# Substitutions at a Nanobody's Interface with a PaaI Family Thioesterase

The target, a PaaI family thioesterase from Lactobacillaceae, numbered sequentially: MDLIKYLGIETIELTAQKVRLRLAVTPQVSQPAGLVHGGINCVLAETAASLGASYQLDKNQQAVGSQINTSHLCAVRQGWLWVQATPVRQGRRQEVWIARTYQKSPAETTSLSTVTLSIINST

The starting nanobody, also numbered sequentially: QVQLVQSGGGLVQAGGSLRLSCAASVRDFSDYLMGWYRQAPGKQRELVADIITDDNTRYADSGKGRFTISRDNAKNTVYLQMNRLKPEDTAVYYCHALNLFNAADRAWGQGTQVTVSS

A model of the two together, with the target as the first chain:
């Protein structure tokens, strides 16, 4: 079972310009204190950027995450945790995406990430 | 890696209908976002419709109300039903698949010509 399936991450919207995912907050994504583990924000951001960057790539290319920087802004306890990712730059060899996690709206951000992906040839 | 084989297409009079099919060689077809794109001469490839589940579909404005995307997970096949076809719908139509759980696992079909005569 891959990590995305294991965490129950659902793809709600996927285009080359915008990606929205969500997961239900369950014990498997929580730390012992009952809050969502901060690393979950990173997984959501990385996954969203990777799907968006990969969406219309040529068949012999891959988008590989090379850097992620995440600021954890608000604690999350229950309900649904969403991520919205949009590109800042979509170059030939590199893409940079901004991803925001939230529960109510993207404006009420619970974490903010910048994700850098290298575009490499598969062969 | 998903592999796609398209069928359907051809020549049809304006106002007519066609159904495009795309079969995938995979174990877990429900893991894939499936889509249809088209490319007319001198134009860029554009989305026509895509589908994650029967309740999560997206349509381009150009075909909205006339085109229906559907999937049969038992047959590993996605369909595009195109009704009330117009000459402007003339293009090569491409099937697309992206594994939602492994973004490196994606493919395009070989393309199918649709020609709508007036």

Every structure and every binding outcome below was computed; no laboratory measurement of affinity supports any of them.

## Leu100→Phe

Introduced into this binder, Leu100→Phe was predicted to be a setback for binding, and a large one. Residue 100 lies in CDR3, where the original leucine rested against the target's Thr11. In the mutant, the model could not place the phenylalanine with confidence, so no reliable contact replaced the old one. A likely reason is size: a bulky aromatic ring may not fit where a leucine did. The starting design remained the running best.

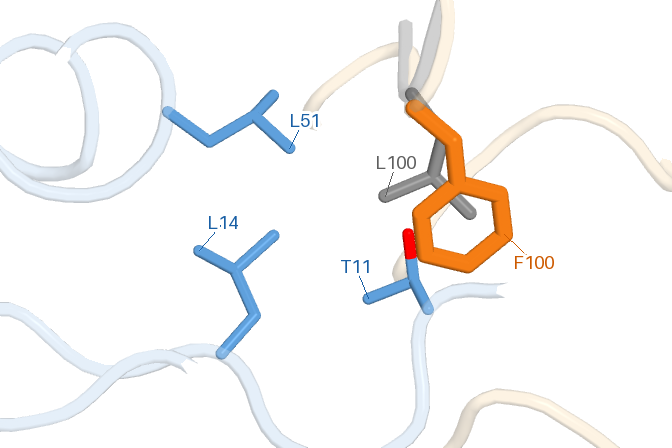
Leu100→Phe near the target's Thr11, Leu14 and Leu51, with the old side chain in gray, the new one in orange and the target's residues in blue. Here and below, any dashes link polar atoms that lie close in one sampled model; a bond that most other predictions lack is treated as absent in the text.

## Phe101→Trp

Binding was evaluated computationally for Phe101→Trp, which was predicted to hurt it badly. Phe101, the next residue along CDR3, lay against the target's Asp2, Ile4 and Lys5. Tryptophan is also aromatic but larger, and its position in the mutant could not be modelled with confidence. The extra bulk may have been more than this site could take. The substitution was dropped.

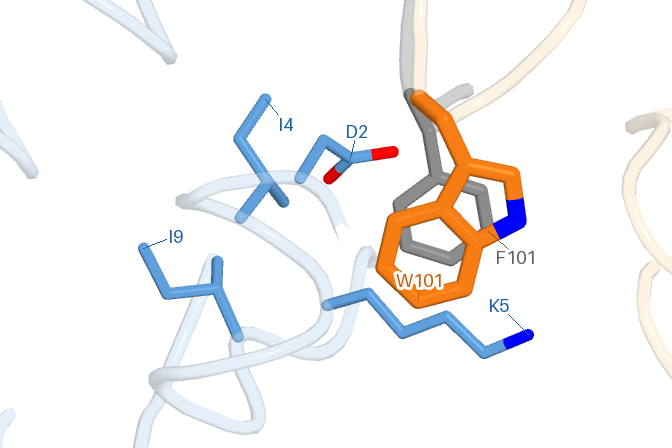
Phe101→Trp near Asp2, Ile4, Lys5 and Ile9 of the target.

## Phe101→Pro

The predicted consequence of Phe101→Pro for complex formation was a loss, plain but not as severe as the tryptophan's. The phenylalanine's contacts with the target's Asp2, Ile4 and Lys5 were the ones at stake, and the model gave no trustworthy placement for the proline. Proline is small and rigid, so it probably could not cover the same surface. The starting design still stood as the running best.

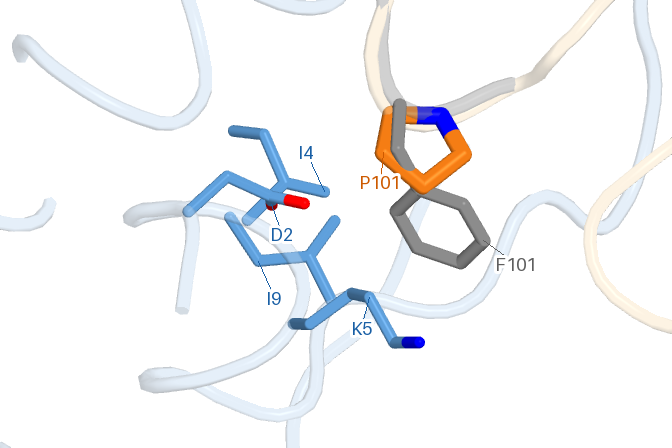
Phe101→Pro near Asp2, Ile4, Lys5 and Ile9 of the target.

## Asp31→Glu

It seemed from the modelling that Asp31→Glu, when placed in the running best, was inconsequential for binding. Asp31 sits in CDR1 and formed a salt bridge with the target's Lys5. Glutamate kept that salt bridge and also lay against the lysine's side chain. Both residues carry a negative charge, which probably explains why the exchange made so little difference. With no predicted gain, aspartate was retained.

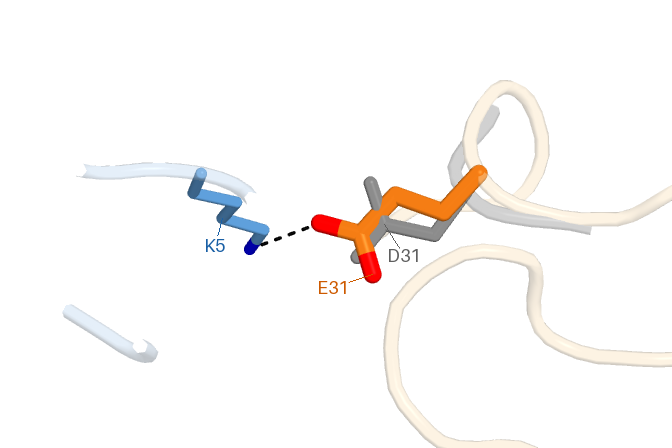
Asp31→Glu facing Lys5 of the target.

## Phe101→Leu

In the Phe101→Leu mutant, the binder's predicted hold on the target was about the same. Leucine touched the same three target residues as phenylalanine had: Asp2, Ile4 and Lys5. It seems that an aromatic ring was not essential here, since a smaller, flexible hydrophobic side chain could cover the same patch. The mutant was not carried forward, and phenylalanine stayed in the running best.

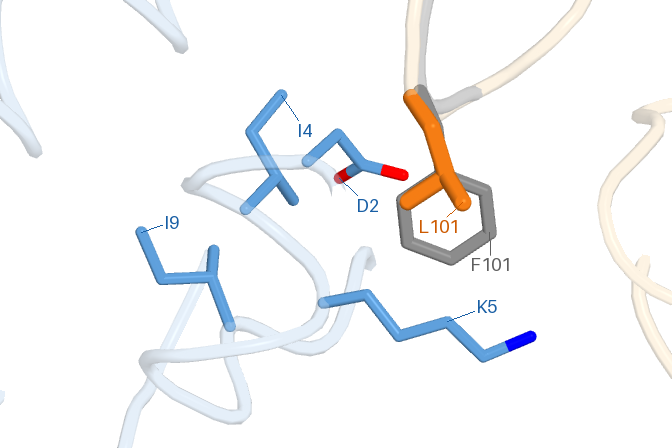
Phe101→Leu near Asp2, Ile4, Lys5 and Ile9 of the target.

## Asn56→Leu

Asn56→Leu in the binder was expected to raise affinity for the target. Residue 56 belongs to CDR2. The asparagine's side chain had hydrogen-bonded to the backbone of the target's Ile12; the leucine gave up that bond and nestled against Ile12 instead. Pairing one hydrophobic side chain with another plausibly suited this spot better than a single polar contact. This mutant became the running best.

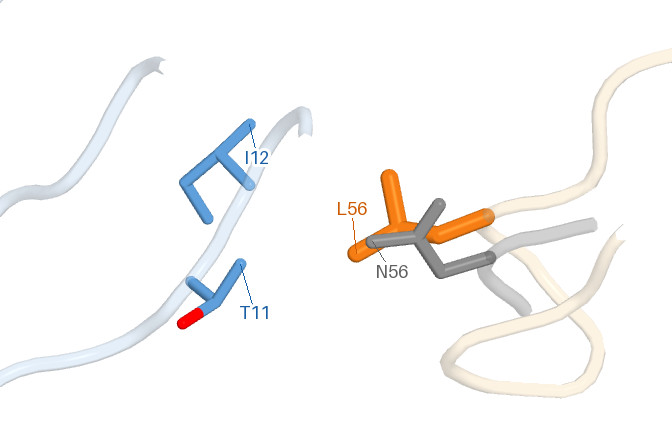
Asn56→Leu near Thr11 and Ile12 of the target.

## Leu56→Ala

Introduced into this binder, Leu56→Ala was predicted to be a setback for binding. The leucine just adopted at position 56 had been in contact with the target's Ile12. Alanine is also nonpolar, but it made no lasting contact with the target in the model. Its side chain is probably too short to fill the leucine's role. The running best kept Leu56.

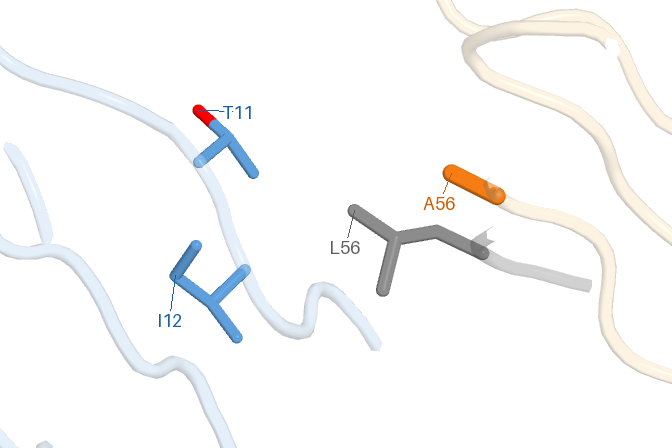
Leu56→Ala near Thr11 and Ile12 of the target.

## Leu33→Ser, Ile52→Thr and Phe101→Asp

Binding was evaluated computationally for Leu33→Ser, Ile52→Thr and Phe101→Asp together, a combination predicted to hurt it severely. Leu33 in CDR1 had touched the target's Leu14 and Tyr55, Ile52 in CDR2 had touched Thr11, and Phe101 in CDR3 had touched Ile4 and Lys5. None of the three replacements could be placed with confidence. All three exchanged a hydrophobic side chain for a polar or charged one, which may have weakened the interface, but this mutant alone could not show how the damage was shared. The running best was unchanged.

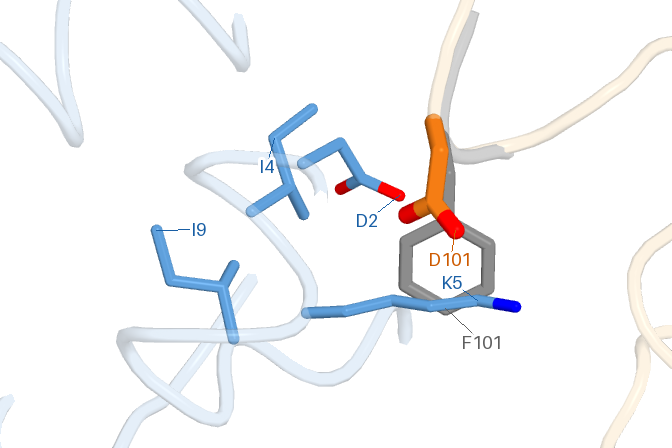
Phe101→Asp from the triple mutant, laid onto the earlier design's pose, near Asp2, Ile4, Lys5 and Ile9 of the target.

## Phe101→Asp

The predicted consequence of Phe101→Asp alone for complex formation was again a large loss. This mutant isolated one member of the preceding trio and showed that it was enough by itself to cause a severe predicted decline; the other two remained untested singly. An acidic residue might have been expected to pair with the target's Lys5, yet no dependable contact was modelled. Aspartate is short as well as charged, so it probably could not replace the phenylalanine's contact with Ile4. Phe101 was kept.

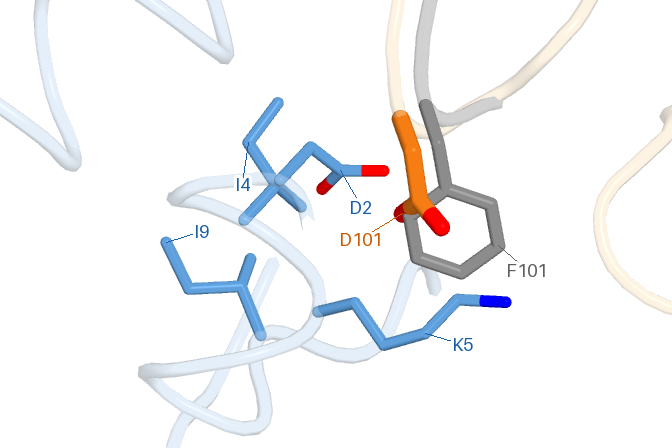
Phe101→Asp near Asp2, Ile4, Lys5 and Ile9 of the target.

## Leu56→Thr

It seemed from the modelling that Leu56→Thr, when placed in the running best, was unfavorable to binding. Threonine made only a glancing contact with the target's Ile12, where leucine had rested firmly. It is both shorter and more polar than leucine, and so probably offered Ile12 less hydrophobic surface. Like the alanine mutant, this one was set aside, leaving Leu56 in place.

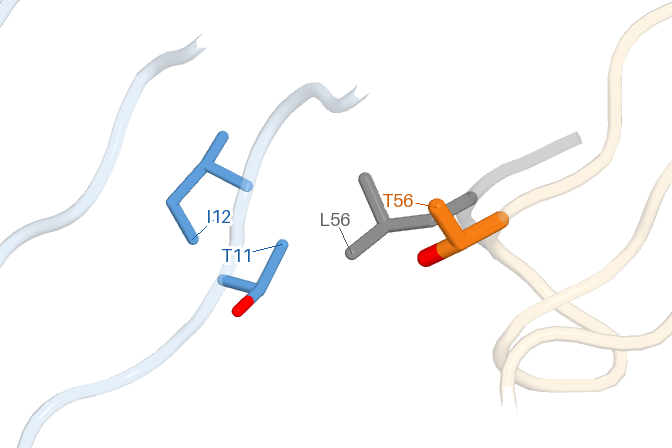
Leu56→Thr near Thr11 and Ile12 of the target.

## Phe101→Gln

In the Phe101→Gln mutant, the binder's predicted hold on the target was stronger. Glutamine lay against the target's Asp2, Ile4 and Lys5, and its side chain also hydrogen-bonded to the backbone of Lys5. A plausible reading is that glutamine is long enough to cover the patch while its uncharged polar end adds a bond that phenylalanine could not make. Gln101 entered the running best.

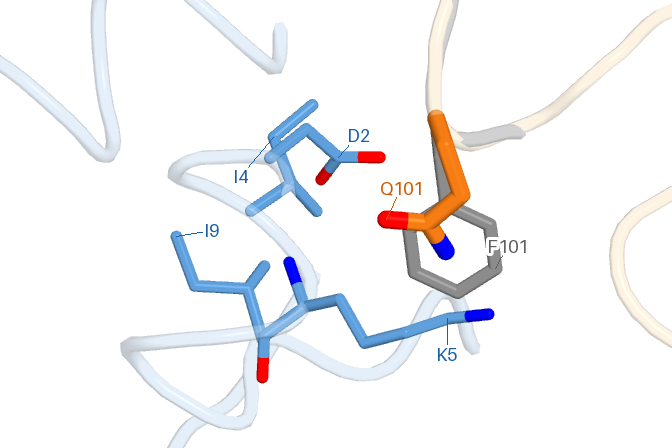
Phe101→Gln near Asp2, Ile4, Lys5 and Ile9 of the target.

## Arg58→Lys

Arg58→Lys in the binder was expected to leave affinity for the target about where it was. In CDR2, Arg58 had lain against the target's Thr15 and hydrogen-bonded to Tyr55. Lysine kept the first contact but lost the second. Elsewhere, the binder's Arg106 gained contact with Ser54 and a hydrogen bond to the backbone of Leu57. These gains may have offset the loss, and both side chains are positively charged. Arg58 stayed in the running best.

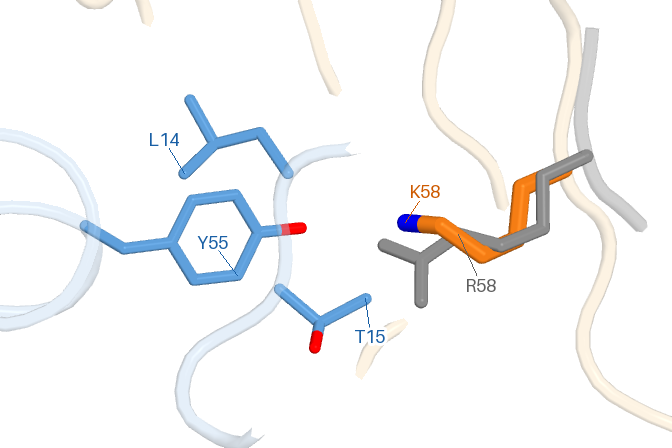
Arg58→Lys near Leu14, Thr15 and Tyr55 of the target.

## Leu100→Tyr

Introduced into this binder, Leu100→Tyr was predicted to be a large setback for binding. Leu100 still rested against the target's Thr11, and the tyrosine, like the phenylalanine tried earlier, had no confident placement. Two bulky aromatic residues had now fared badly here, consistent with a site that has little room to spare. Leu100 was retained.

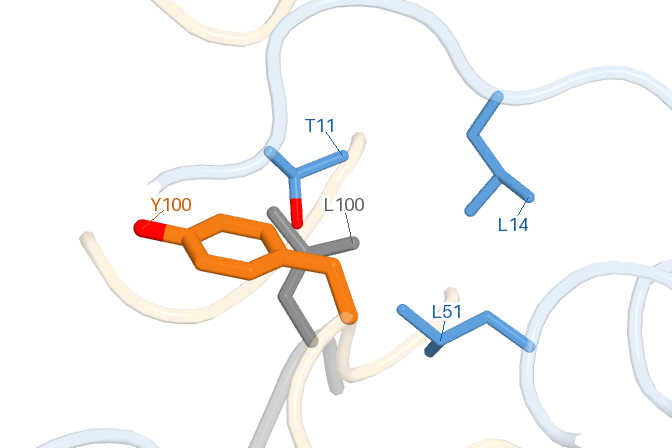
Leu100→Tyr, laid onto the earlier design's pose, near Thr11, Leu14 and Leu51 of the target.

## Thr53→Ser, Thr57→Pro and Arg58→Lys

Binding was evaluated computationally for Thr53→Ser, Thr57→Pro and Arg58→Lys together, a combination predicted to help it. All three sit in CDR2. Neither residue 53 nor residue 57 had a steady target contact before or after. Lys58 touched Thr15 and, unlike in the single mutant, kept the hydrogen bond to Tyr55.

Contacts shifted elsewhere too. The binder's Trp108 gained contact with Lys59, and Arg106 gained a hydrogen bond to the backbone of Leu57; Tyr37 exchanged its hydrogen bond with Tyr55 for contact with Gln56, while Leu56 and Leu98 lost their contacts with Ile12 and Tyr55. Lysine alone had been neutral, so the gain probably needed one or both of the other substitutions, but the contacts do not show which. The triple mutant became the running best.

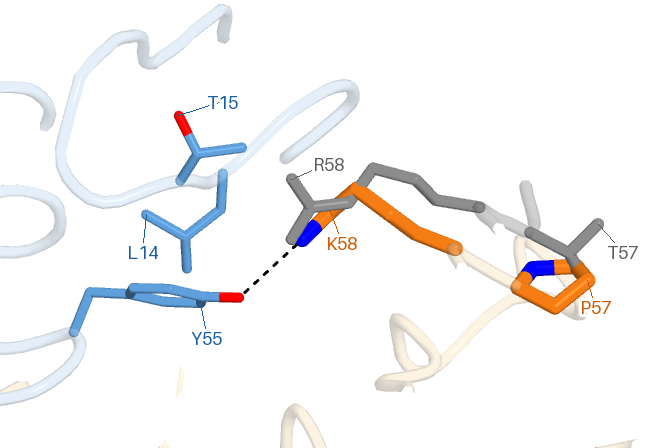
Thr57→Pro and Arg58→Lys near Leu14, Thr15 and Tyr55 of the target.

## Arg106→Phe

The predicted consequence of Arg106→Phe for complex formation was a gain. Arg106, in CDR3, had touched the target's Leu57 and hydrogen-bonded to the backbone of Leu57, Asp58 and Gln61. Phenylalanine gave up all of those bonds and lay against Leu57 and Asp58. Meanwhile, the binder's Tyr37 gained a hydrogen bond to Gln56, and the backbone of Ala103 gained one to Ser54. The hydrophobic ring probably suited Leu57 well enough to outweigh the lost bonds. The mutant was carried forward.

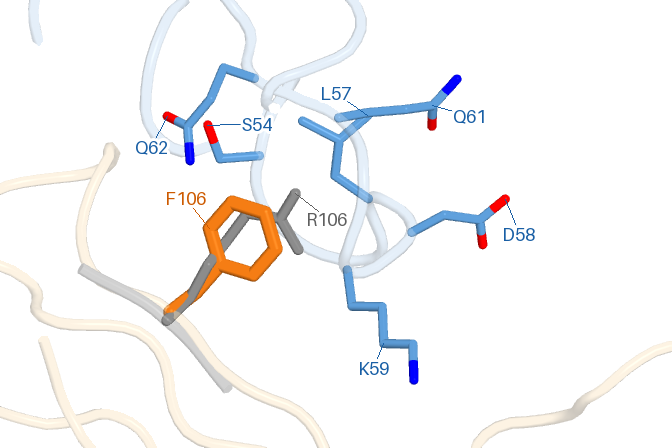
Arg106→Phe near Ser54, Leu57, Asp58, Lys59, Gln61 and Gln62 of the target.

## The overall best design

That last mutant was the overall best, predicted to bind far better than the starting nanobody. It combined Thr53→Ser, Asn56→Leu, Thr57→Pro, Arg58→Lys, Phe101→Gln and Arg106→Phe: QVQLVQSGGGLVQAGGSLRLSCAASVRDFSDYLMGWYRQAPGKQRELVADIISDDLPKYADSGKGRFTISRDNAKNTVYLQMNRLKPEDTAVYYCHALNLQNAADFAWGQGTQVTVSS

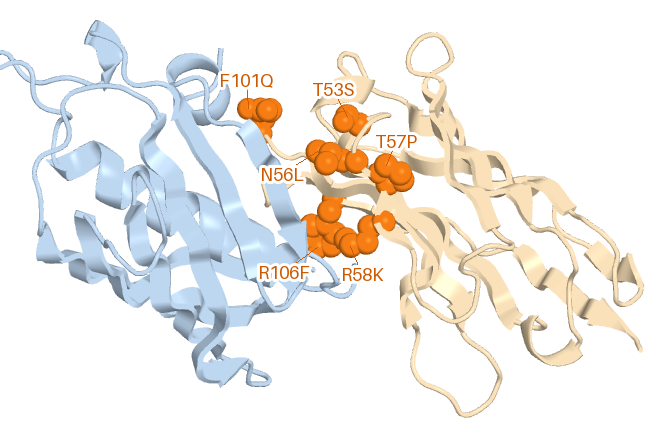
The whole final complex, with the target in pale blue, the binder in pale orange and the side chains that differ from the start as orange spheres.

## What this target wants from a binder

The predictions favored a CDR3 whose side chains were matched closely to their neighbors. At position 100, leucine against Thr11 was preferred, and the large aromatics tried there were best avoided. At position 101, the favored side chain was long, uncharged and polar: glutamine covered Asp2, Ile4 and Lys5 and bonded to the backbone of Lys5. Leucine and phenylalanine were serviceable, while tryptophan, proline and aspartate were not. At position 106, an aromatic ring against Leu57 and Asp58 was favored over arginine, even at the cost of hydrogen bonds.

In CDR1, an acidic residue at position 31 suited Lys5, with aspartate and glutamate about equal. In CDR2, leucine at position 56 was favored over asparagine, alanine and threonine. Its contact with Ile12 was absent from the final model, however, so that contact may not be the whole explanation. Position 58 accepted either arginine or lysine, and the benefit of Ser53 and Pro57 was seen only in combination with Lys58.

Leu33, beside Leu14 and Tyr55, is probably best left hydrophobic, though its replacement was tested only alongside the damaging Asp101. Asp50, which hydrogen-bonded to Tyr55, and Trp108, which touched Gln56 and Lys59, were never varied; keeping them is a cautious choice, not a tested lesson.